# A helical minibinder against a Curtobacterium G39P domain protein

An arginine stands out at this site, its long, charged side chain set on a helix beside a phenylalanine and a valine. The surface continues past a tyrosine to a hydrophobic patch on another helix. The target is the replicative helicase inhibitor G39P N-terminal domain-containing protein from Curtobacterium, and the binder is a 75-residue design with three helices.

Target sequence: MNKLELSKLLTTFSLVDHRNVDPETVNAWYDVLGDLDVDFAYRAGVEHFRESTDYLTAAHIVAGAMRLQKRNAADVREGQARGVVPSDWPASRALTPQLADALAADRVARSGVWIGKSWFESWDDFHEHEEQRVLAMEKAGSGAIARPAEPAAQEYLR

Starting binder: SAIEEFIEFLRSFFKRVMEEIKENRGNEEELEEILEDAEEEMLEKIEELAEDDEEREMMEEKRRLMMRMLIELAQ

This is the structural model for those sequences.
């Protein structure tokens, strides 16, 4: 985040606690928070106020933002594998509420595993498909192995 | 000052509304009502305290920031 974003963040938190937001405070906190994404820092601060009566410190924001960033990066990777998050969405960028909701809905609808662009109901299902593919190659007498056809729309009907 | 008085109101107000949100977690209708009532209460307090347009705008900015925080907490 930049210093302007940090100043606005600290001003927001000052509505909840006795916190003086002046240029020297912003500069000091920037040395600690400057490498953090402002959305994760904001969510970390709000989460702190939800869970604790302790006075909010930079350490609380750093720890919370790092935890939220790790969780978000995992969600982005999963969402991209599921095809509900754009493939060019940076893993460091927070999911929008719309994308987070789409991922949550897809998790309920399809609890299986994604391997490449293919969805399987389980690891066992994937391994069974690989066995059938290998057997089909052996029956054809071919030395070349082809990947199974993409099971796009037909997955949904299972 | 009027701005300082509004900020002091917001601190006690936040704690009270937070407690209401916690007590009604999972009840979407009640949470919507709590948030609507919270916004009305802040608007009424601004009308009580603001003496000119500059003070009103400063308080309105703080109200908007507080509502964003409360909405996030209610989710």
């Amino acid at each position: 985040m930049n210093k302007l974003e940090l100043s606005k963040l600290l001003t927001t938190f000052s509505l909840v606690d006795h916190r003086n937001v002046d240029p020297e405070t912003v500069n000091a906190w920037y040395d600690v928070l400057g490498d953090l994404d402002v959305d994760f820092a904001y969510r970390a601060g709000v989460e702190h106020f939800r869970e604790s009566t302790d006075y909010l410190t930079a350490a609380h924001i750093v720890a919370g933002a790092m935890r939220l960033q790790k969780r978000n990066a995992a969600d982005v990777r999963e969402g991209q594998a599921r095809g509900v998050v754009p493939s060019d969405w940076p893993a460091s960028r927070a999911l929008t509420p719309q994308l987070a909701d789409a991922l949550a809905a897809d998790r309920v609808a399809r609890s299986g595993v994604w391997i490449g662009k293919s969805w399987f109901e389980s690891w066992d299902d994937f391994h069974e498909h690989e066995e059938q593919r290998v057997l089909a190659m052996e029956k054809a007498g071919s030395g070349a192995i082809a990947r199974p056809a993409e099971p796009a729309a037909q997955e949904y009907l299972r | 000052s009027a701005i300082e008085e509004f900020i002091e109101f917001l601190r006690s107000f936040f704690k009270r509304v937070m407690e209401e949100i916690k007590e009604n977690r999972g009840n979407e209708e009640e949470l919507e009502e709590i948030l609507e009532d919270a916004e009305e209460e802040m608007l009424e307090k601004i009308e009580e305290l603001a003496e000119d347009d500059e003070e009103r705008e400063m308080m309105e900015e703080k109200r908007r920031l507080m509502m964003r925080m409360l909405i996030e907490l209610a989710q």

Every structure and every verdict on binding here is predicted, with nothing measured.

At the start, binder helix 1 places Arg11 against target His18 and Phe14 against target Val16 and Phe49. On helix 3, Lys62 and Leu65 meet target Leu15, Arg68 meets target Tyr42, and Met69 meets target Val16, while Glu72 and Leu73 lie by target Val46 and Arg50. Each candidate mutates the reference, the best binder so far, and replaces it only by ranking higher.

## The hydrophobic face of helices 1 and 3

Leu73Arg is predicted to be damaging. The leucine rests against target Val46 and Arg50, whereas the mutant cannot be placed reliably. Trading a hydrophobic contact for a positive charge beside an arginine is the likely problem.

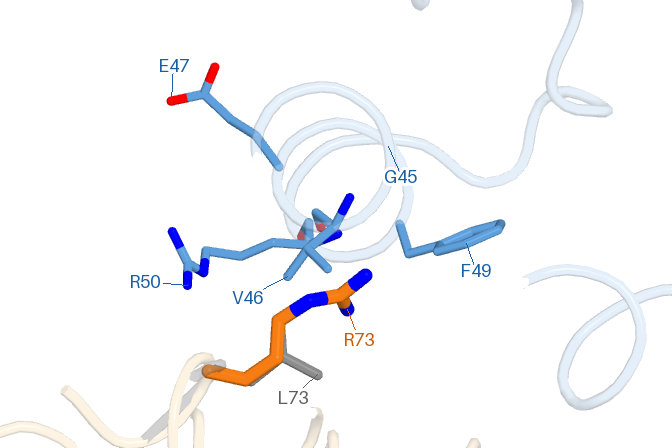
Leu73Arg overlaid on the earlier pose near target Val46 and Arg50, with the old side chain gray, the new one orange and target residues blue. The close-ups each come from a single predicted structure, whose polar contacts are dashed; the description keeps to bonds found in a majority of the models.

Arg11Ser + Met18Leu + Leu65Trp + Leu73Lys ranks lower. It alters contacts with target His18, Leu15 and Arg50 at once, and no convincing complex emerges. Position 73 is again positive, but the blame cannot be assigned.

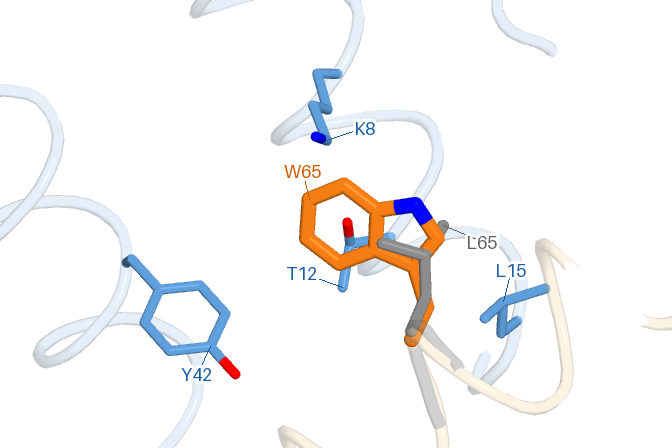
Leu65Trp on the earlier pose, with target Thr12, Leu15 and Tyr42.

Arg11Leu + Phe14Met + Lys62Trp + Met66Leu is a predicted loss. The binder gives up its aromatic ring against target Val16 and Phe49, along with the basic side chains at target His18 and Leu15, and its placement becomes uncertain.

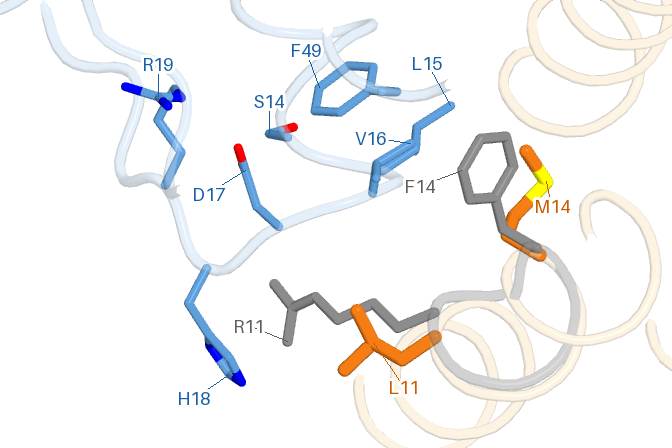
Arg11Leu + Phe14Met on the earlier pose, with target Val16, His18 and Phe49.

## Helix 3 near target Tyr42 and Leu15

Ile3Val + Arg68Asp ranks higher and becomes the reference. Arg68 leaned on target Tyr42; Asp68 hydrogen-bonds to it through the backbone, and binder Met69 now reaches the tyrosine too. A shorter side chain may let the helix settle closer. Position 3 has no lasting target contact, though an indirect contribution is possible.

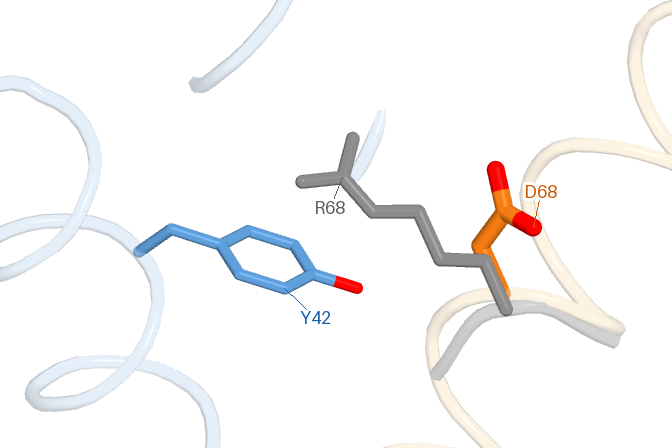
Arg68Asp beside target Tyr42.

Asp68Val + Glu72Phe brings a large predicted loss. Both original residues engage target Tyr42, and Glu72 also meets target Val46. With two hydrophobic replacements there is no dependable docking, perhaps because this stretch prefers acidic side chains or cannot fit the new shapes.

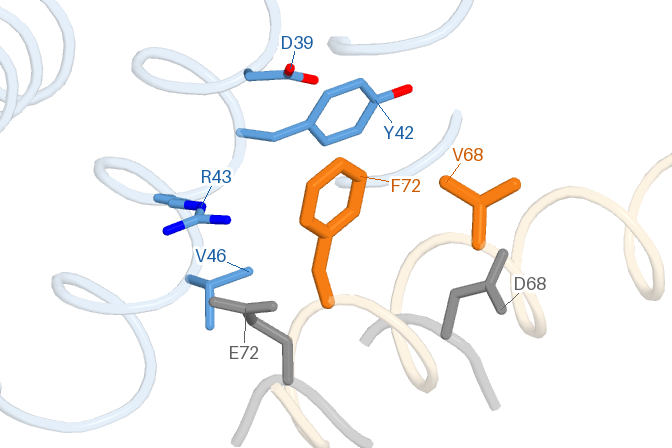
Asp68Val + Glu72Phe with target Tyr42, Arg43 and Val46.

Leu65Tyr ranks far lower. Leucine lies against target Leu15, while tyrosine leaves the binding mode unresolved. The larger ring and its hydroxyl probably fit this spot poorly.

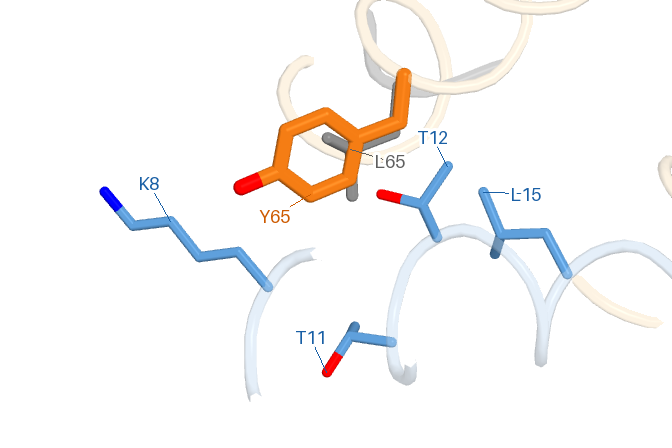
Leu65Tyr with target Lys8, Thr12 and Leu15.

Leu10Lys + Phe14Ile + Lys62Asn + Leu73Met is predicted to be severely damaging. It introduces a charge near target Leu15 and removes the ring facing target Val16 and Phe49. With no trustworthy complex to inspect, any of the four could be responsible.

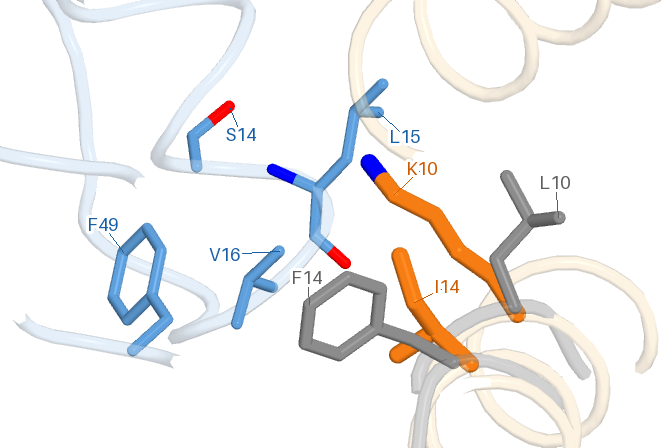
Leu10Lys + Phe14Ile on the earlier pose, with target Leu15, Val16 and Phe49.

## The rim and the outer surface

Gln75Arg is predicted to be advantageous and is carried forward. The terminal glutamine had no consistent partner, but arginine reaches target Pro97. Its long side chain plausibly extends the interface by lying against the proline ring.

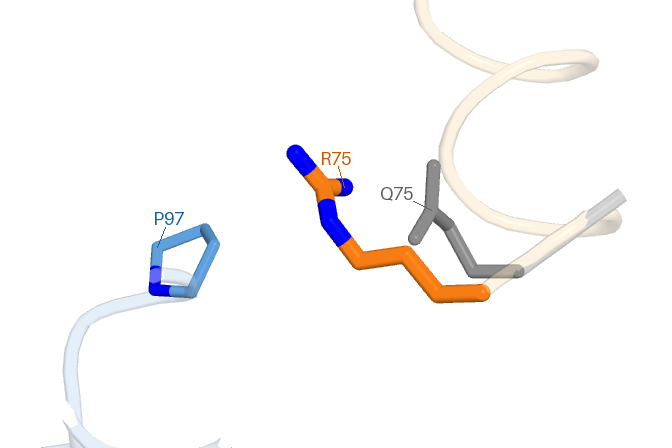
Gln75Arg beside target Pro97.

With Arg11Met + Arg75Tyr, the candidate ranks far lower. Arg11 hydrogen-bonds to target His18 and the backbone of target Ser14, which methionine cannot reproduce. The partner of target Pro97 changes as well, so the uncertain docking may stem from either mutation.

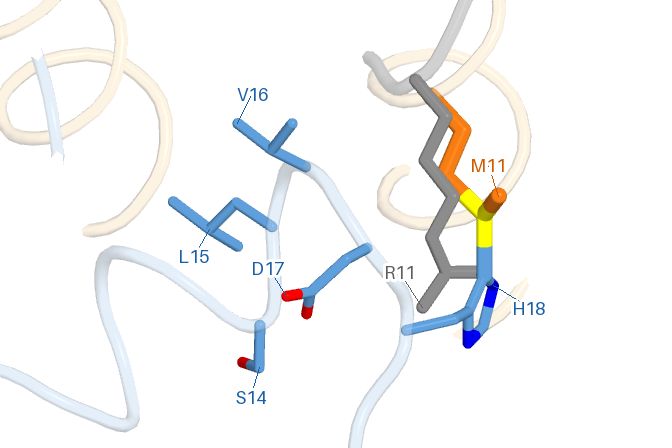
Arg11Met with target Ser14 through His18.

Glu28Lys + Glu57Ala is predicted to be tolerated, ranking about level, and is not kept. Neither position engages the target before or after. A salt bridge from binder Glu72 to target Arg43 disappears, apparently at little cost.

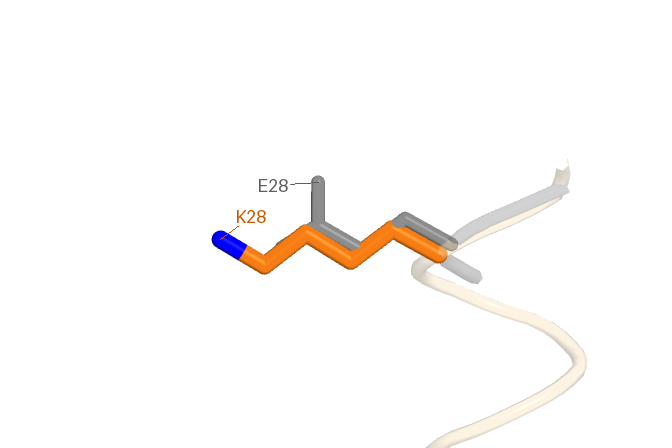
Glu28Lys, with no target residue near enough to draw.

## Around target Val46 and Arg50

Glu23Ala + Glu36Asp + Met58Asn + Leu73Ala gives a large predicted gain, and all four enter the reference. Only position 73 contacts the target: leucine's packing against target Val46 and Arg50 gives way to a backbone hydrogen bond from alanine to that arginine. Binder Met69 adds target Phe13 and Val46 to its contacts, and binder Arg25 forms a salt bridge with target Glu51, while the bridge to target Arg43 is lost. Less bulk at 73 may let helix 3 seat more deeply, although this candidate does not isolate that effect.

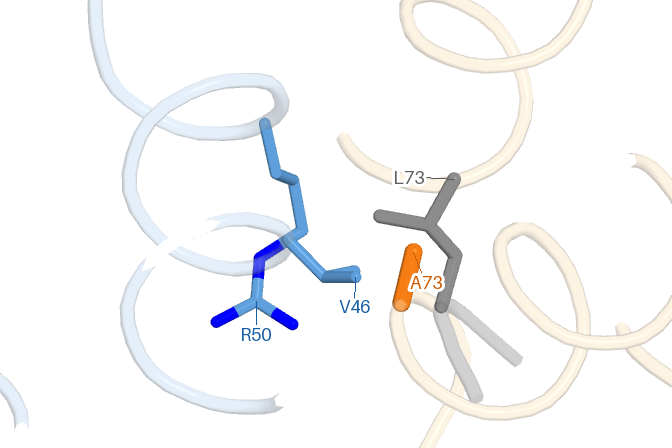
Leu73Ala with target Val46 and Arg50.

Phe14Leu + Met18Arg + Ile21Val + Leu65Ala ranks far lower. Three hydrophobic side chains shrink, and the methionine lying against target Arg50 becomes a like charge. Lost packing and repulsion could both explain why the binder finds no clear position.

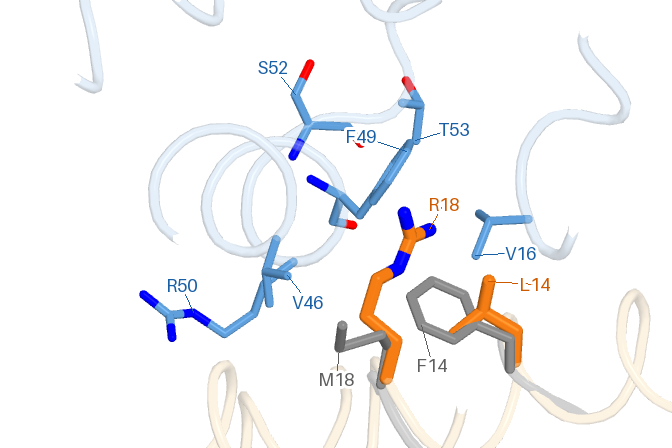
Phe14Leu + Met18Arg on the earlier pose, with target Val16, Phe49 and Arg50.

Met18Leu + Arg25Pro + Asp36Glu + Ala73Leu is predicted to be damaging. Leu18 still meets target Arg50, but binder Lys22 no longer does, and Pro25 loses the bridge to target Glu51. Leu73 regains target Val46 while binder Met69 lets go of target Phe13 and Val46, as though the leucine were propping the helix away.

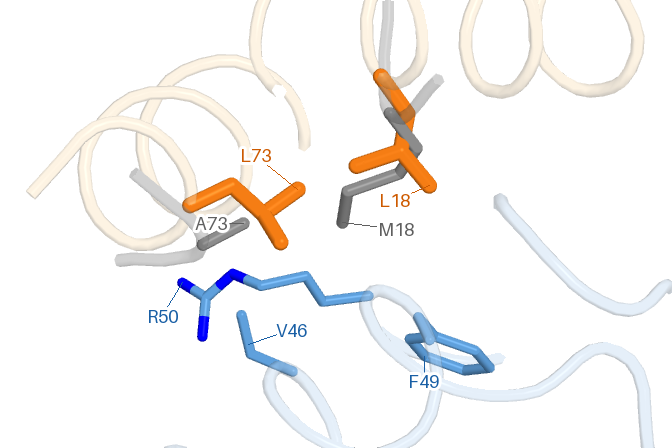
Met18Leu + Ala73Leu with target Val46, Phe49 and Arg50.

Val3Ile + Met69Leu + Glu72Leu + Ala73Leu produces a large predicted loss. Met69 spans target Thr12, Phe13, Val16, Tyr42 and Val46, of which Leu69 retains only Thr12. The leucines at 72 and 73 do touch the target, but helix 1 loses contacts with target Phe49 and Arg50. The added hydrophobic surface seems a poor substitute for fit.

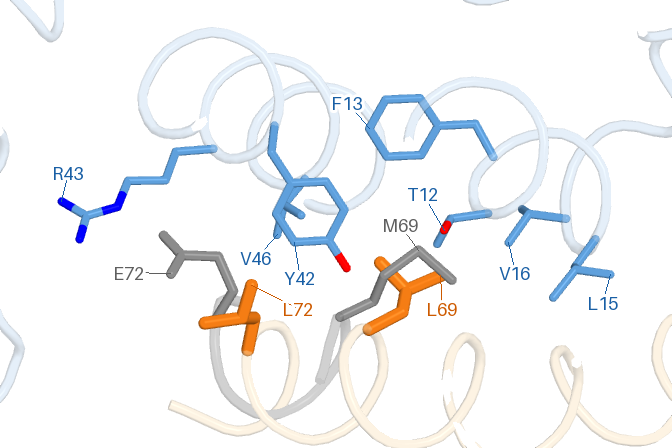
Met69Leu + Glu72Leu with target Thr12, Phe13, Tyr42 and Val46.

## Along helix 3 to the C terminus

Lys62Ile ranks far lower. Lysine contacts target Leu15, presumably through its aliphatic stem, yet isoleucine yields no reliable complex. The contacts do not show why; the position may need lysine's reach or its charge.

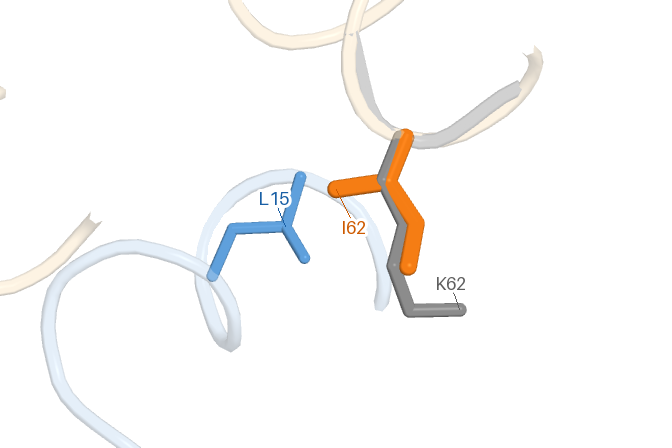
Lys62Ile on the earlier pose, beside target Leu15.

Met66Leu + Met69Ile is a predicted loss. Position 66 only grazes the target in either form. Ile69 holds target Thr12, Tyr42 and Val46 but misses target Phe13 and Val16, suggesting that a branched side chain cannot reach as far as methionine.

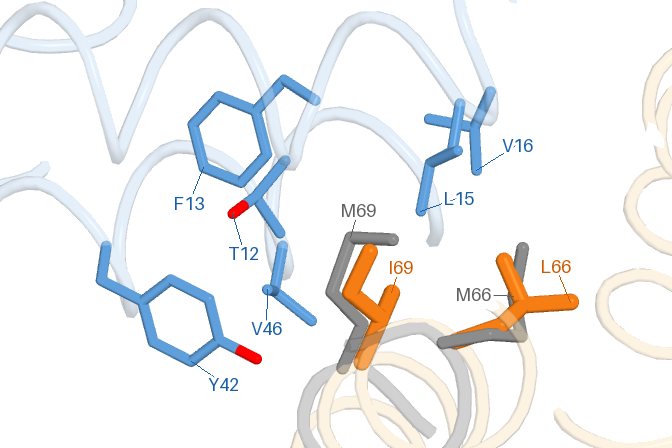
Met66Leu + Met69Ile with target Phe13, Val16, Tyr42 and Val46.

Met18Leu + Ala73Leu is predicted to be strongly damaging. Leu18 now only brushes target Arg50, and the bridge to target Glu51 goes. Once more Leu73 takes up target Val46 while binder Met69 loses it and target Phe13. That supports a small residue at 73, though the contacts do not clearly explain why this pair cost less alongside Arg25Pro + Asp36Glu.

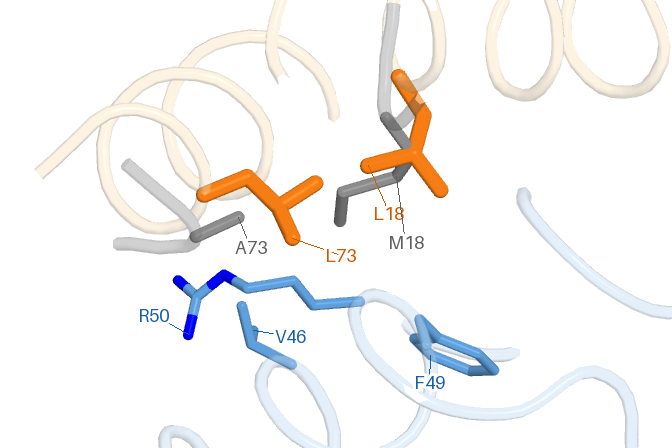
Met18Leu + Ala73Leu beside target Val46, Phe49 and Arg50.

Arg25Ala + Leu65Ala leaves the ranking essentially unchanged, and the reference stays. Ala25 loses the bridge to target Glu51 but also removes a like charge near target Arg50, effects that may cancel. Ala65 only skims target Leu15, and binder Asp68 loses its hydrogen bond to target Tyr42. Position 65 appears to accept shrinking more readily than enlargement.

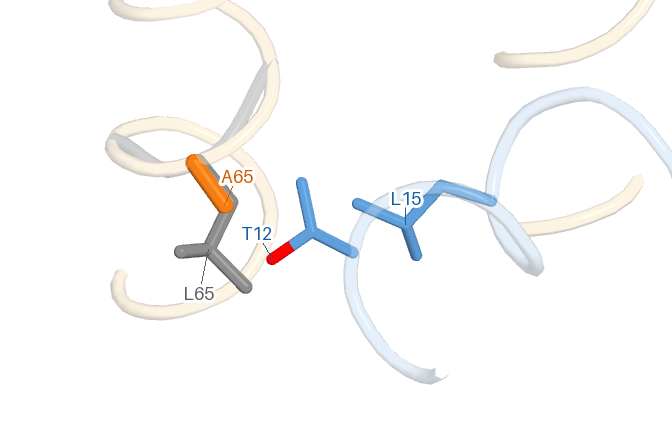
Leu65Ala with target Thr12 and Leu15.

Arg75Trp ranks lower. Tryptophan still lies against target Pro97, binder Met69 adds target Leu15, and binder Glu72 recovers its bridge to target Arg43. These contacts do not account for the predicted loss.

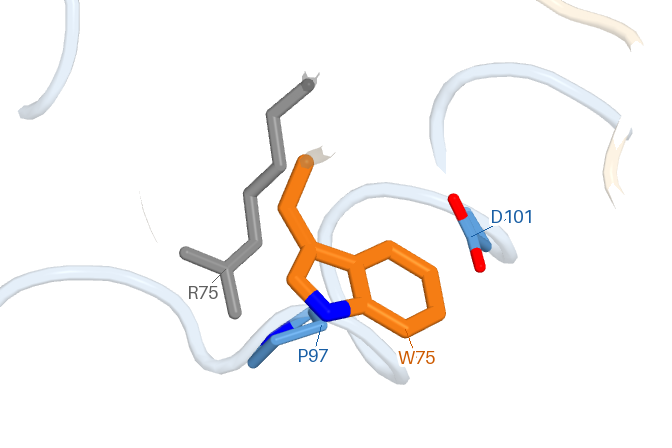
Arg75Trp with target Pro97 and Asp101.

## The whole interface

The best design carries Ile3Val + Glu23Ala + Glu36Asp + Met58Asn + Arg68Asp + Leu73Ala + Gln75Arg. It ranks far higher than the start, and its interface is predicted with confidence.

Final binder: SAVEEFIEFLRSFFKRVMEEIKANRGNEEELEEILDDAEEEMLEKIEELAEDDEERENMEEKRRLMMDMLIEAAR

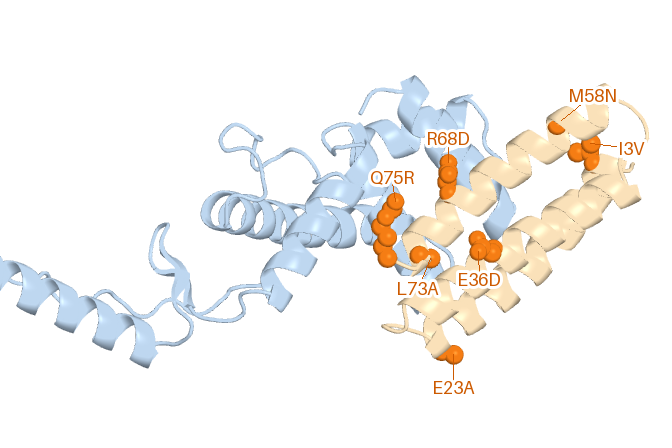
The final complex, with the target pale blue, the binder pale orange and side chains that differ from the start as orange spheres.

The predictions favor an interface centered on a flexible methionine at binder position 69, spanning target Thr12, Phe13, Val16, Tyr42 and Val46. Around it they favor a short aspartate at 68, glutamate at 72 and a small alanine at 73. On helix 1, the preferred set is a hydrogen-bonding Arg11 at target His18, an aromatic Phe14 at target Val16 and Phe49, and an uncharged Met18 along target Arg50. All of these preferences are inferred from combined mutations.

Single mutations support lysine over isoleucine at 62, beside target Leu15, and arginine over glutamine or tryptophan at 75, beside target Pro97. The predictions argue against aromatic bulk at 65, positive charge or bulk at 73, and branched replacements at 69. Even beside this target's hydrophobic residues, they appear to reward reach and fit more than extra hydrophobicity.